Client: The target is a PadR N-terminal domain-containing transcription regulator from the Microgenomates group, possibly just one domain of it. Its sequence is: MRENTSHIIVENYYEPCILFLLSKKASYGYKLKKDLKIKLICEVNIGNLYRCLAKLHRGGYVTKYHEESAEGPERVMYRTTAEGLKLLQMWIHQLQREKKVVSKLIKQYTNALGV

The starting design is a 69-residue minibinder: MTEKEARKRLAKIMQRIFRRLGGDEAYDNRLVSNFASDGLDASDYLFHLRIFSLYVNFLLEKKKKKKQQ

Predicted structure:
């Protein structure tokens, strides 16, 4: 439904955030959701998070494995692959381009106000 | 023409574009293979199309910088 909107950045922003955090340390769903919010101010509901992880995994951008827990059910752990690091690099390049566009608008608005 | 045939044609087109833009052959082939995989729904194809776009933009910028050297 949003395929024709101009705000692709907002919908896709958590993909690079996920790849970044999982490149630093393997993690599991709820912990990753919490870390995204706390460390990167990136809020995503758990359903969308798992859908993104599934797509990343099918594409070879993350791996997953089961880790036993002493006091709970097994956890599905995720980690960014080498291919996932390449995707992250391409995302960072795109975000840098978009930052320039946003910065230009803000600067022009500020100048128009004479501040 | 079936949707499957159209997707395979698009995959070939993208592979030629990546080649002309100086893409890495192994990485190009992985991207194209993921897009051509069986069993993908429309959401999956849109996901991979976004990745194609990211890669093209990355390669175009890389090529542009080489020309300015």
């Amino acid at each position: 439904m949003r395929e024709n909107t101009s705000h692709i950045i907002v919908e896709n922003y958590y993909e690079p955030c996920i790849l970044f955090l999982l490149s630093k340390k393997a993690s599991y769903g709820y912990k990753l959701k919490k870390d995204l919010k706390i460390k990167l101010i990136c809020e995503v509901n758990i359903g969308n998070l798992y859908r993104c992880l599934a797509k990343l995994h099918r594409g070879g951008y993350v791996t997953k494995y089961h880790e036993e827990s002493a006091e709970g059910p097994e956890r599905v752990m995720y980690r960014t692959t080498a291919e996932g690091l390449k995707l992250l690099q391409m995302w960072i390049h795109q975000l840098q381009r978009e930052k320039k566009v946003v910065s230009k608008l803000i600067k022009q608005y500020t100048n128009a106000l004479g501040v | 023409m079936t949707e499957k045939e159209a997707r395979k044609r698009l995959a070939k087109i993208m592979q030629r574009i990546f080649r002309r833009l100086g893409g890495d052959e192994a990485y190009d082939n992985r991207l194209v293979s993921n897009f051509a995989s069986d069993g993908l729904d429309a959401s999956d194809y849109l996901f991979h199309l976004r990745i194609f776009s990211l890669y093209v933009n990355f390669l175009l910028e890389k090529k542009k910088k080489k020309k300015q050297q």

How does it sit on the target?

Consultant: It has no reliably predicted placement, so we cannot yet say which residues form the interface. All the structures and binding outcomes here are computed from a modelled interface, and none is measured.

Client: The first candidate puts Asp24→Gln/Asp44→Trp into the binder, in a loop and helix 3 respectively. How does it fare?

Consultant: It underperforms the starting design in silico and is dropped. Two negative charges give way to a neutral amide and a bulky ring, but neither design has a trustworthy pose, so contacts cannot explain the decline.

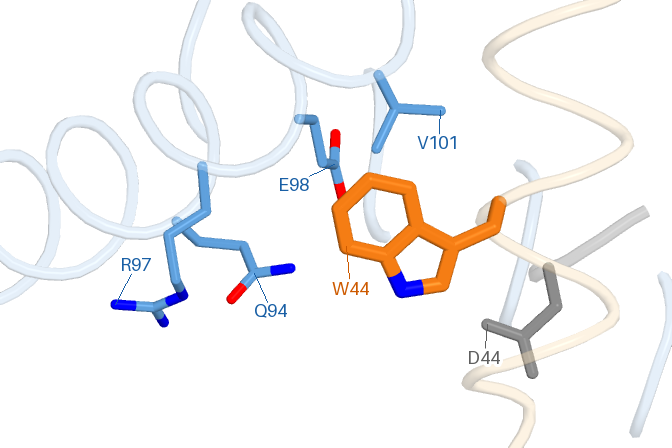
Asp44→Trp near target Gln94, Arg97, Glu98 and Val101, with the old binder laid onto the new pose, the old side chain gray, the new one orange and target residues blue. Here and below, any dashes link polar atoms that lie close in one sampled model; only those that persist from model to model count as bonds in the text.

Client: What about Phe47→Tyr in helix 3?

Consultant: Predicted affinity is about the same. The ring gains a hydroxyl, but the binder's placement remains uncertain, and the starting design stays.

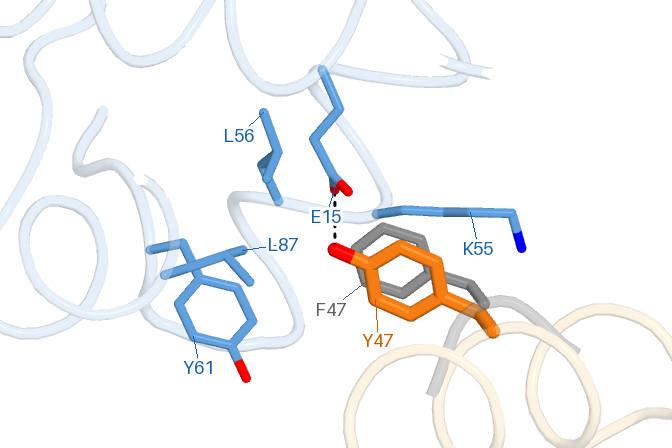
Phe47→Tyr with target Glu15, Lys55, Leu56, Tyr61 and Leu87.

Client: And Leu46→Met, next door?

Consultant: It performs on a par with the start in silico and is not kept. A branched hydrophobic side chain becomes a more flexible one, with no dependable pose either way.

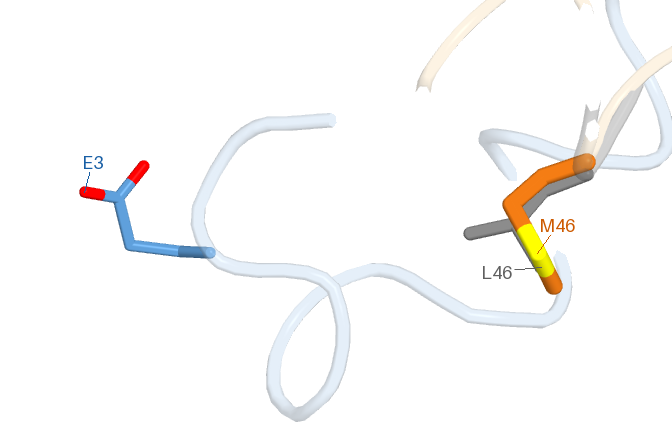
Leu46→Met with target Glu3.

Client: What does Asn57→Tyr/Phe58→Ile do, further along helix 3?

Consultant: Predicted affinity is lower, so the pair is discarded. It adds a ring at one position and removes one at the next. Without a settled pose or separate substitutions, I cannot say which matters.

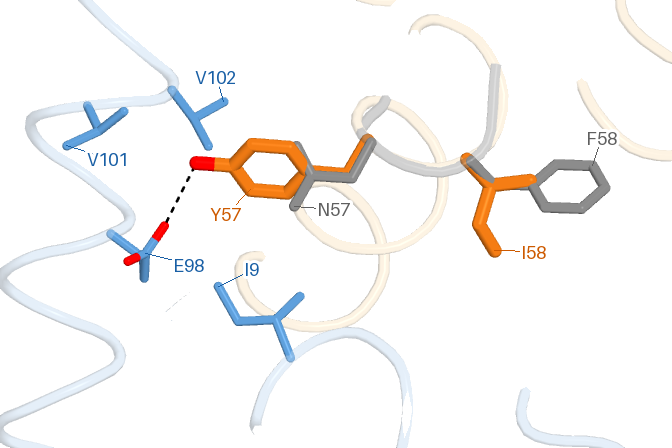
Asn57→Tyr/Phe58→Ile near target Ile9, Glu98, Val101 and Val102, with the old binder laid onto the new pose.

Client: How about Ile51→Val, in the same helix?

Consultant: That leaves predicted affinity essentially unchanged. The side chain is one carbon smaller and the placement is still unresolved, so the starting design remains the best design so far.

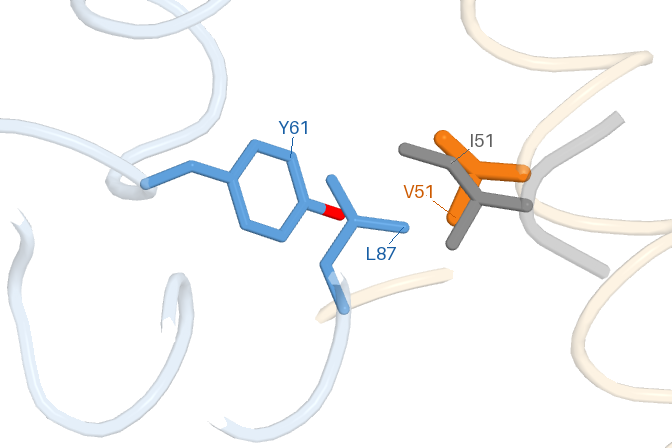
Ile51→Val with target Tyr61 and Leu87.

Client: What happens with Tyr27→Phe in helix 2?

Consultant: It outperforms the start in silico by a wide margin and becomes the best design so far. The binder now has a well-defined pose, with Phe27 resting against target Tyr61, Glu83, Lys86, Leu87 and Met90. That patch offers an aromatic ring, hydrophobic side chains and the carbon stems of two charged residues. Only a hydroxyl is removed, so a plausible inference is that this polar group is costly to bury there.

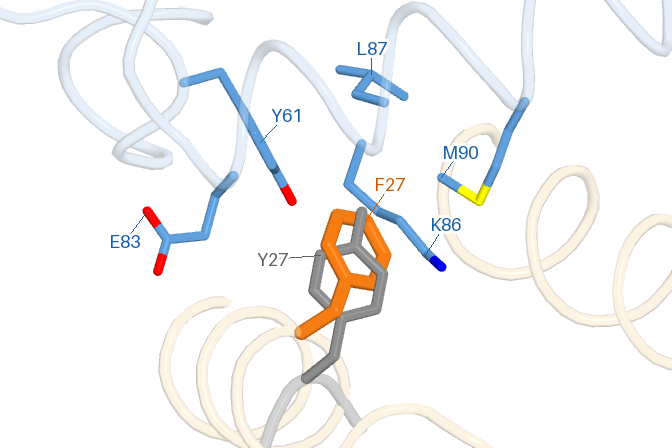
Tyr27→Phe with target Tyr61, Glu83, Lys86, Leu87 and Met90.

Client: With Phe27 in place, what does the loop substitution Asp24→Glu do?

Consultant: Predicted affinity is far lower, and Asp24 stays. The aspartate only grazes target Lys86, yet with glutamate the binder has no reliable placement. The charge is the same, so the loop may depend on the shorter side chain, but that faint contact does not explain so large a drop.

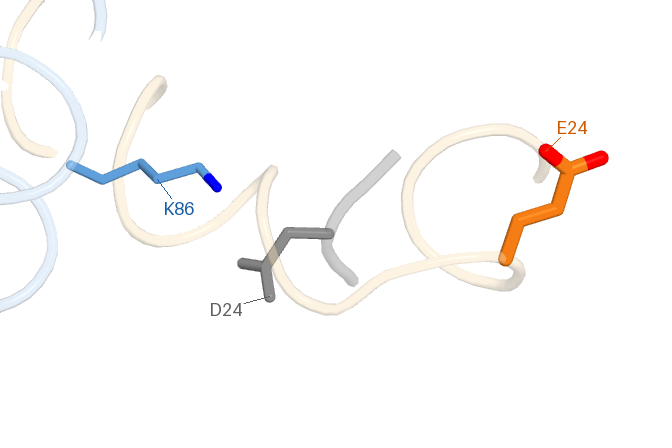
Asp24→Glu with target Lys86.

Client: And Asn57→Asp in helix 3?

Consultant: It roughly matches the best design so far in silico and is not adopted. Neither side chain holds a lasting contact with the target, which may be why the added charge matters little.

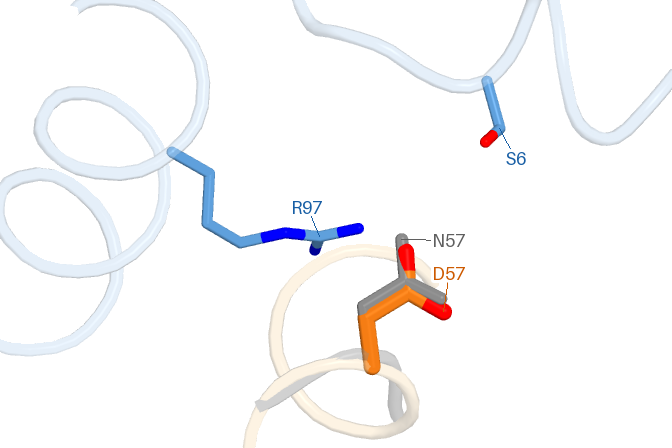
Asn57→Asp with target Ser6 and Arg97.

Client: How does Phe47→Tyr fare on the design carrying Phe27?

Consultant: Predicted affinity is higher, and Tyr47 is carried forward. Phe47 lies against target Glu15, Lys55, Leu56 and Tyr61. Tyrosine keeps all but Leu56 and adds a hydrogen bond to Glu15. Elsewhere, binder Arg50 gains a salt bridge to that same glutamate, while binder Ile51 loses its packing against Tyr61.

A hydroxyl seems to suit this site because it has a polar partner. The same substitution makes no real difference on the starting design, perhaps because a hydrogen bond helps only once the binder is seated.

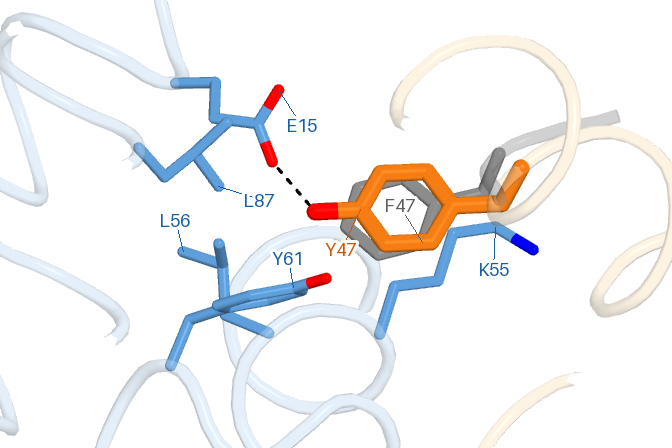
Phe47→Tyr with target Glu15, Lys55, Leu56, Tyr61 and Leu87.

Client: What about Asp38→Ala, in a binder loop?

Consultant: This candidate heavily underperforms in silico, so Asp38 is retained. The aspartate has no persistent contact with the target, yet the pose becomes uncertain without it. Interface contacts offer no explanation, though aspartates often stabilize turns, and this one might help position the helices.

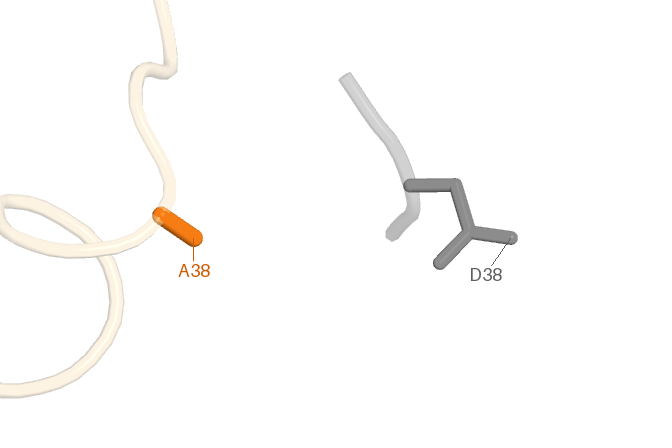
Asp38→Ala, with no target residue close enough to be drawn.

Client: What comes of His48→Asp/Ile51→Thr in helix 3?

Consultant: The pair outperforms the best design so far in silico, and both substitutions are kept. His48 only brushes target Gly59, whereas Asp48 forms a salt bridge with target Arg58. Ile51 packs against target Leu87, while the smaller, more polar Thr51 makes just glancing contact with Leu87 and Tyr61. The new charge pair may outweigh the lighter packing, but neither substitution appears alone, so the credit cannot be divided.

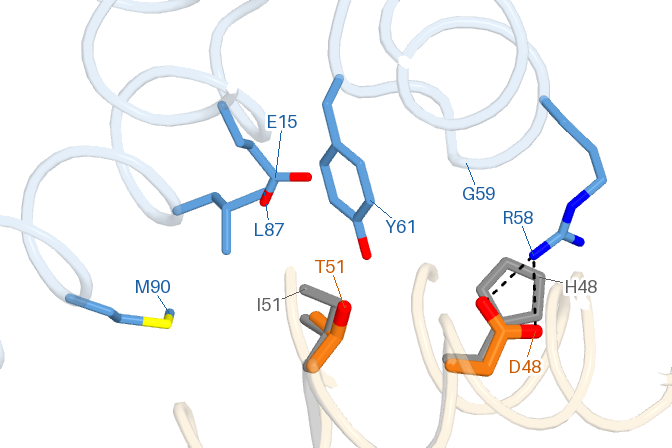
His48→Asp/Ile51→Thr with target Glu15, Arg58, Gly59, Tyr61, Leu87 and Met90.

Client: And Asp38→Ala/Phe58→Tyr, pairing the loop with helix 3?

Consultant: Predicted affinity is much lower, and neither is kept. Beforehand, Phe58 sits against target Gln89, Met90 and His93, and Asp38 has no stable target partner. Afterwards there is no dependable pose. Asp38→Ala has a similar effect by itself on the earlier design, so it is the likelier cause.

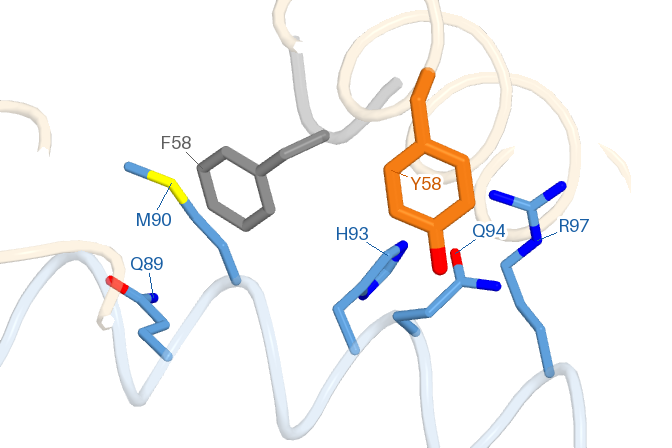
Phe58→Tyr with target Gln89, Met90, His93, Gln94 and Arg97.

Client: How does Asp44→Gln/Leu54→Tyr do, both in helix 3?

Consultant: It underperforms in silico by a large margin and is set aside. Asp44 forms salt bridges with target Lys55 and Arg58. Neutral Gln44 loses both, though it still lies against Arg58. Leu54 nestles against target Met90, Trp91 and Gln94, and the larger Tyr54 loses Met90. Binder Arg50 gains packing against target Trp91, while binder Tyr47 loses it against target Tyr61. Lost charge pairing and a poorer fit could both contribute.

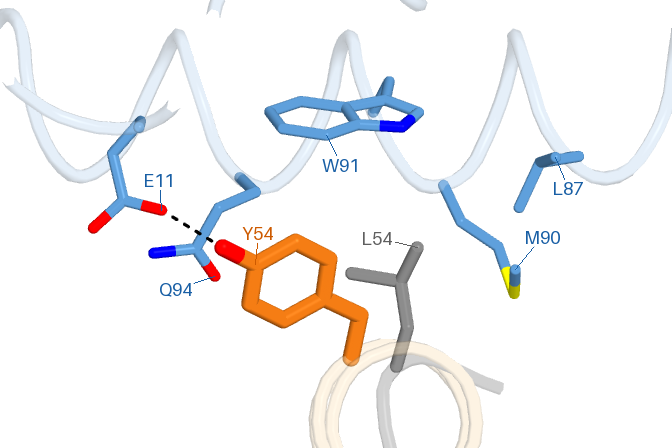
Leu54→Tyr with target Glu11, Leu87, Met90, Trp91 and Gln94.

Client: What about Arg16→Lys in helix 1?

Consultant: There is no appreciable change in predicted affinity, and Arg16 stays. The positive charge is preserved, and neither residue engages the target consistently.

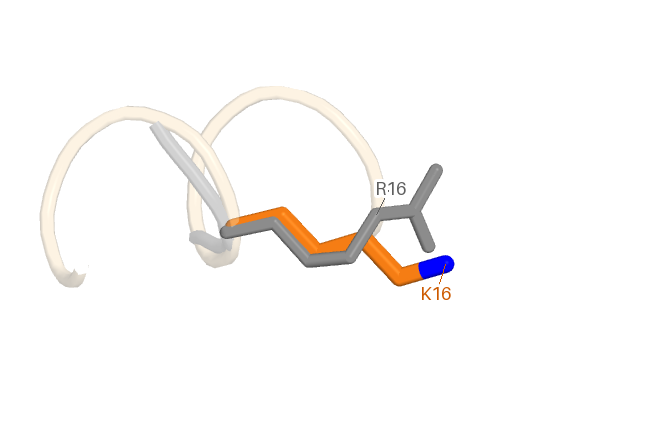
Arg16→Lys, with no target residue close enough to be drawn.

Client: And Phe35→Val/Phe58→Tyr, in helices 2 and 3?

Consultant: It comes out about level in silico and is not carried forward. Position 35 has no sustained target contact with either side chain. Tyr58 keeps target Met90 and His93 but loses Gln89, and binder Leu40 picks up packing against target Arg58. Tyrosine therefore looks tolerable at 58, which supports suspecting Asp38→Ala in the earlier pair.

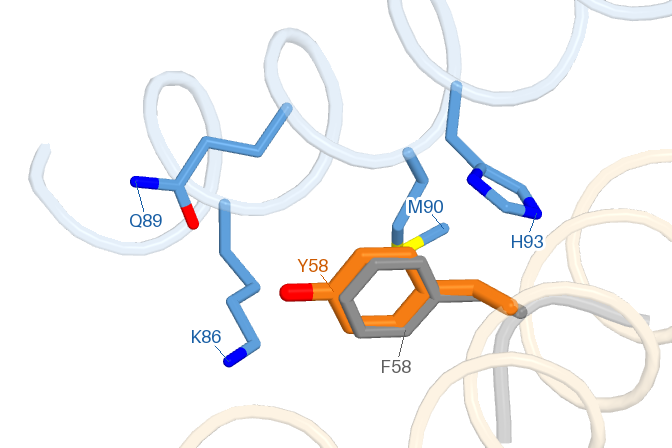
Phe58→Tyr with target Lys86, Gln89, Met90 and His93.

Client: What does Gln15→Lys/Phe58→Tyr give, in helices 1 and 3?

Consultant: Predicted affinity again holds about steady, so the best design so far stands. Binder position 15 makes no lasting target contact before or after. Here Tyr58 retains packing against target Gln89, Met90 and His93 and adds a hydrogen bond to Gln89, while binder Leu40 again meets target Arg58. An extra hydrogen bond need not bring a gain, possibly because it only replaces one with water.

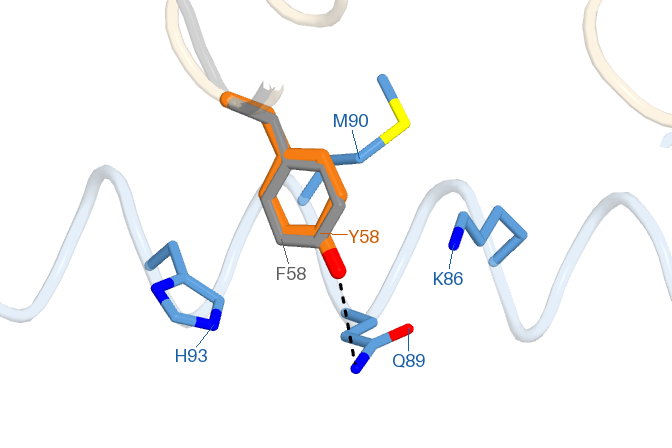
Phe58→Tyr with target Lys86, Gln89, Met90 and His93.

Client: How about Phe27→Arg/Asn34→Ser in helix 2?

Consultant: Predicted affinity is far lower, and the pair is rejected. Phe27 packs against target Tyr61, Glu83, Lys86 and Met90. Arg27 keeps only the Met90 packing and brings its positive charge close to that of Lys86. Asn34 rests on target Gly59 and hydrogen-bonds to its backbone, whereas Ser34 bonds to target Arg58 instead. Binder Tyr47 also loses target Tyr61, while binder Arg50 gains target Trp91. Lost ring packing and charge repulsion are plausible causes, but the serine may share responsibility.

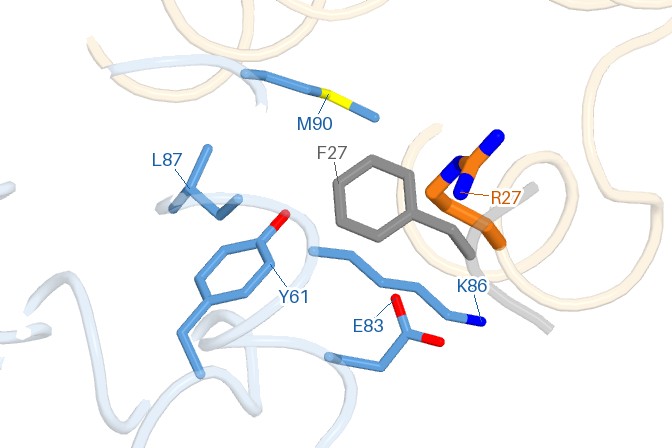
Phe27→Arg with target Tyr61, Glu83, Lys86, Leu87 and Met90.

Client: And Asp48→Pro/Phe58→Glu in helix 3?

Consultant: That candidate underperforms sharply in silico and is dropped. It removes the aspartate that pairs with target Arg58 and the ring that covers target Gln89, Met90 and His93, and the binder can no longer be placed reliably. Proline tends to disrupt helices, and glutamate is a poor substitute for a hydrophobic ring, so either could be responsible.

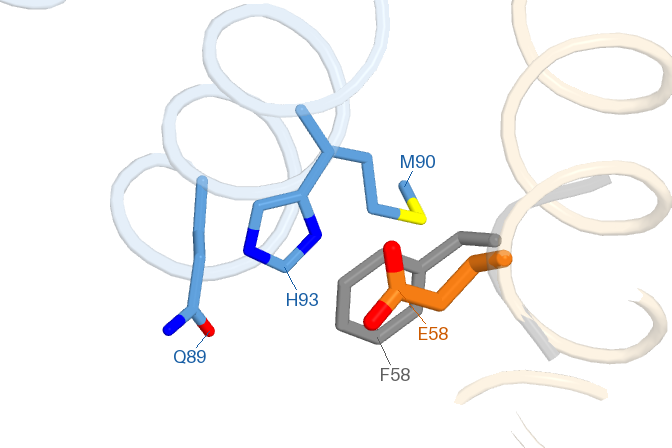
Phe58→Glu with target Gln89, Met90 and His93.

Client: Which design is the best overall?

Consultant: The one carrying Tyr27→Phe/Phe47→Tyr/His48→Asp/Ile51→Thr. Its predicted affinity is far higher than the starting design's, and its interface is modelled with confidence. Its sequence is: MTEKEARKRLAKIMQRIFRRLGGDEAFDNRLVSNFASDGLDASDYLYDLRTFSLYVNFLLEKKKKKKQQ

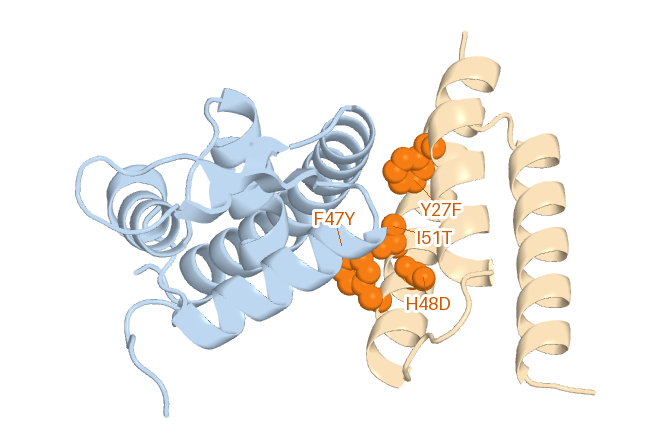
The whole final complex, with the target pale blue, the binder pale orange and the side chains that differ from the start as orange spheres.

Client: So what does this target want from a binder?

Consultant: The predictions favor hydrophobic packing around target Met90, supplied by binder helices 2 and 3. Phenylalanine at 27 has the clearest support, and binder Leu54, Tyr55 and Phe58 meet the same methionine. Position 58 appears to accept either phenylalanine or tyrosine.

They also favor matched polar groups around that patch. Binder Tyr47 and Arg50 offer a hydroxyl and a positive charge to target Glu15. Binder aspartates meet the target's basic residues: Asp44 pairs with Lys55 and Arg58, Asp48 with Arg58 and, in the final model, Asp24 with Lys86. Binder Asn34 and Ser43 add hydrogen bonds to the target's Gly59 backbone and Lys55 respectively. Binder Arg30 packs against target Gly60 and Glu83, and binder Glu61 against target His93.

In the binder, the predictions argue against tyrosine at 27, glutamate at 24 and alanine at 38, even though 38 has no steady partner on the target. With less certainty, because these come in pairs, they disfavor arginine at 27, serine at 34, a neutral residue at 44, proline at 48, tyrosine at 54 and losing the aromatic ring at 58.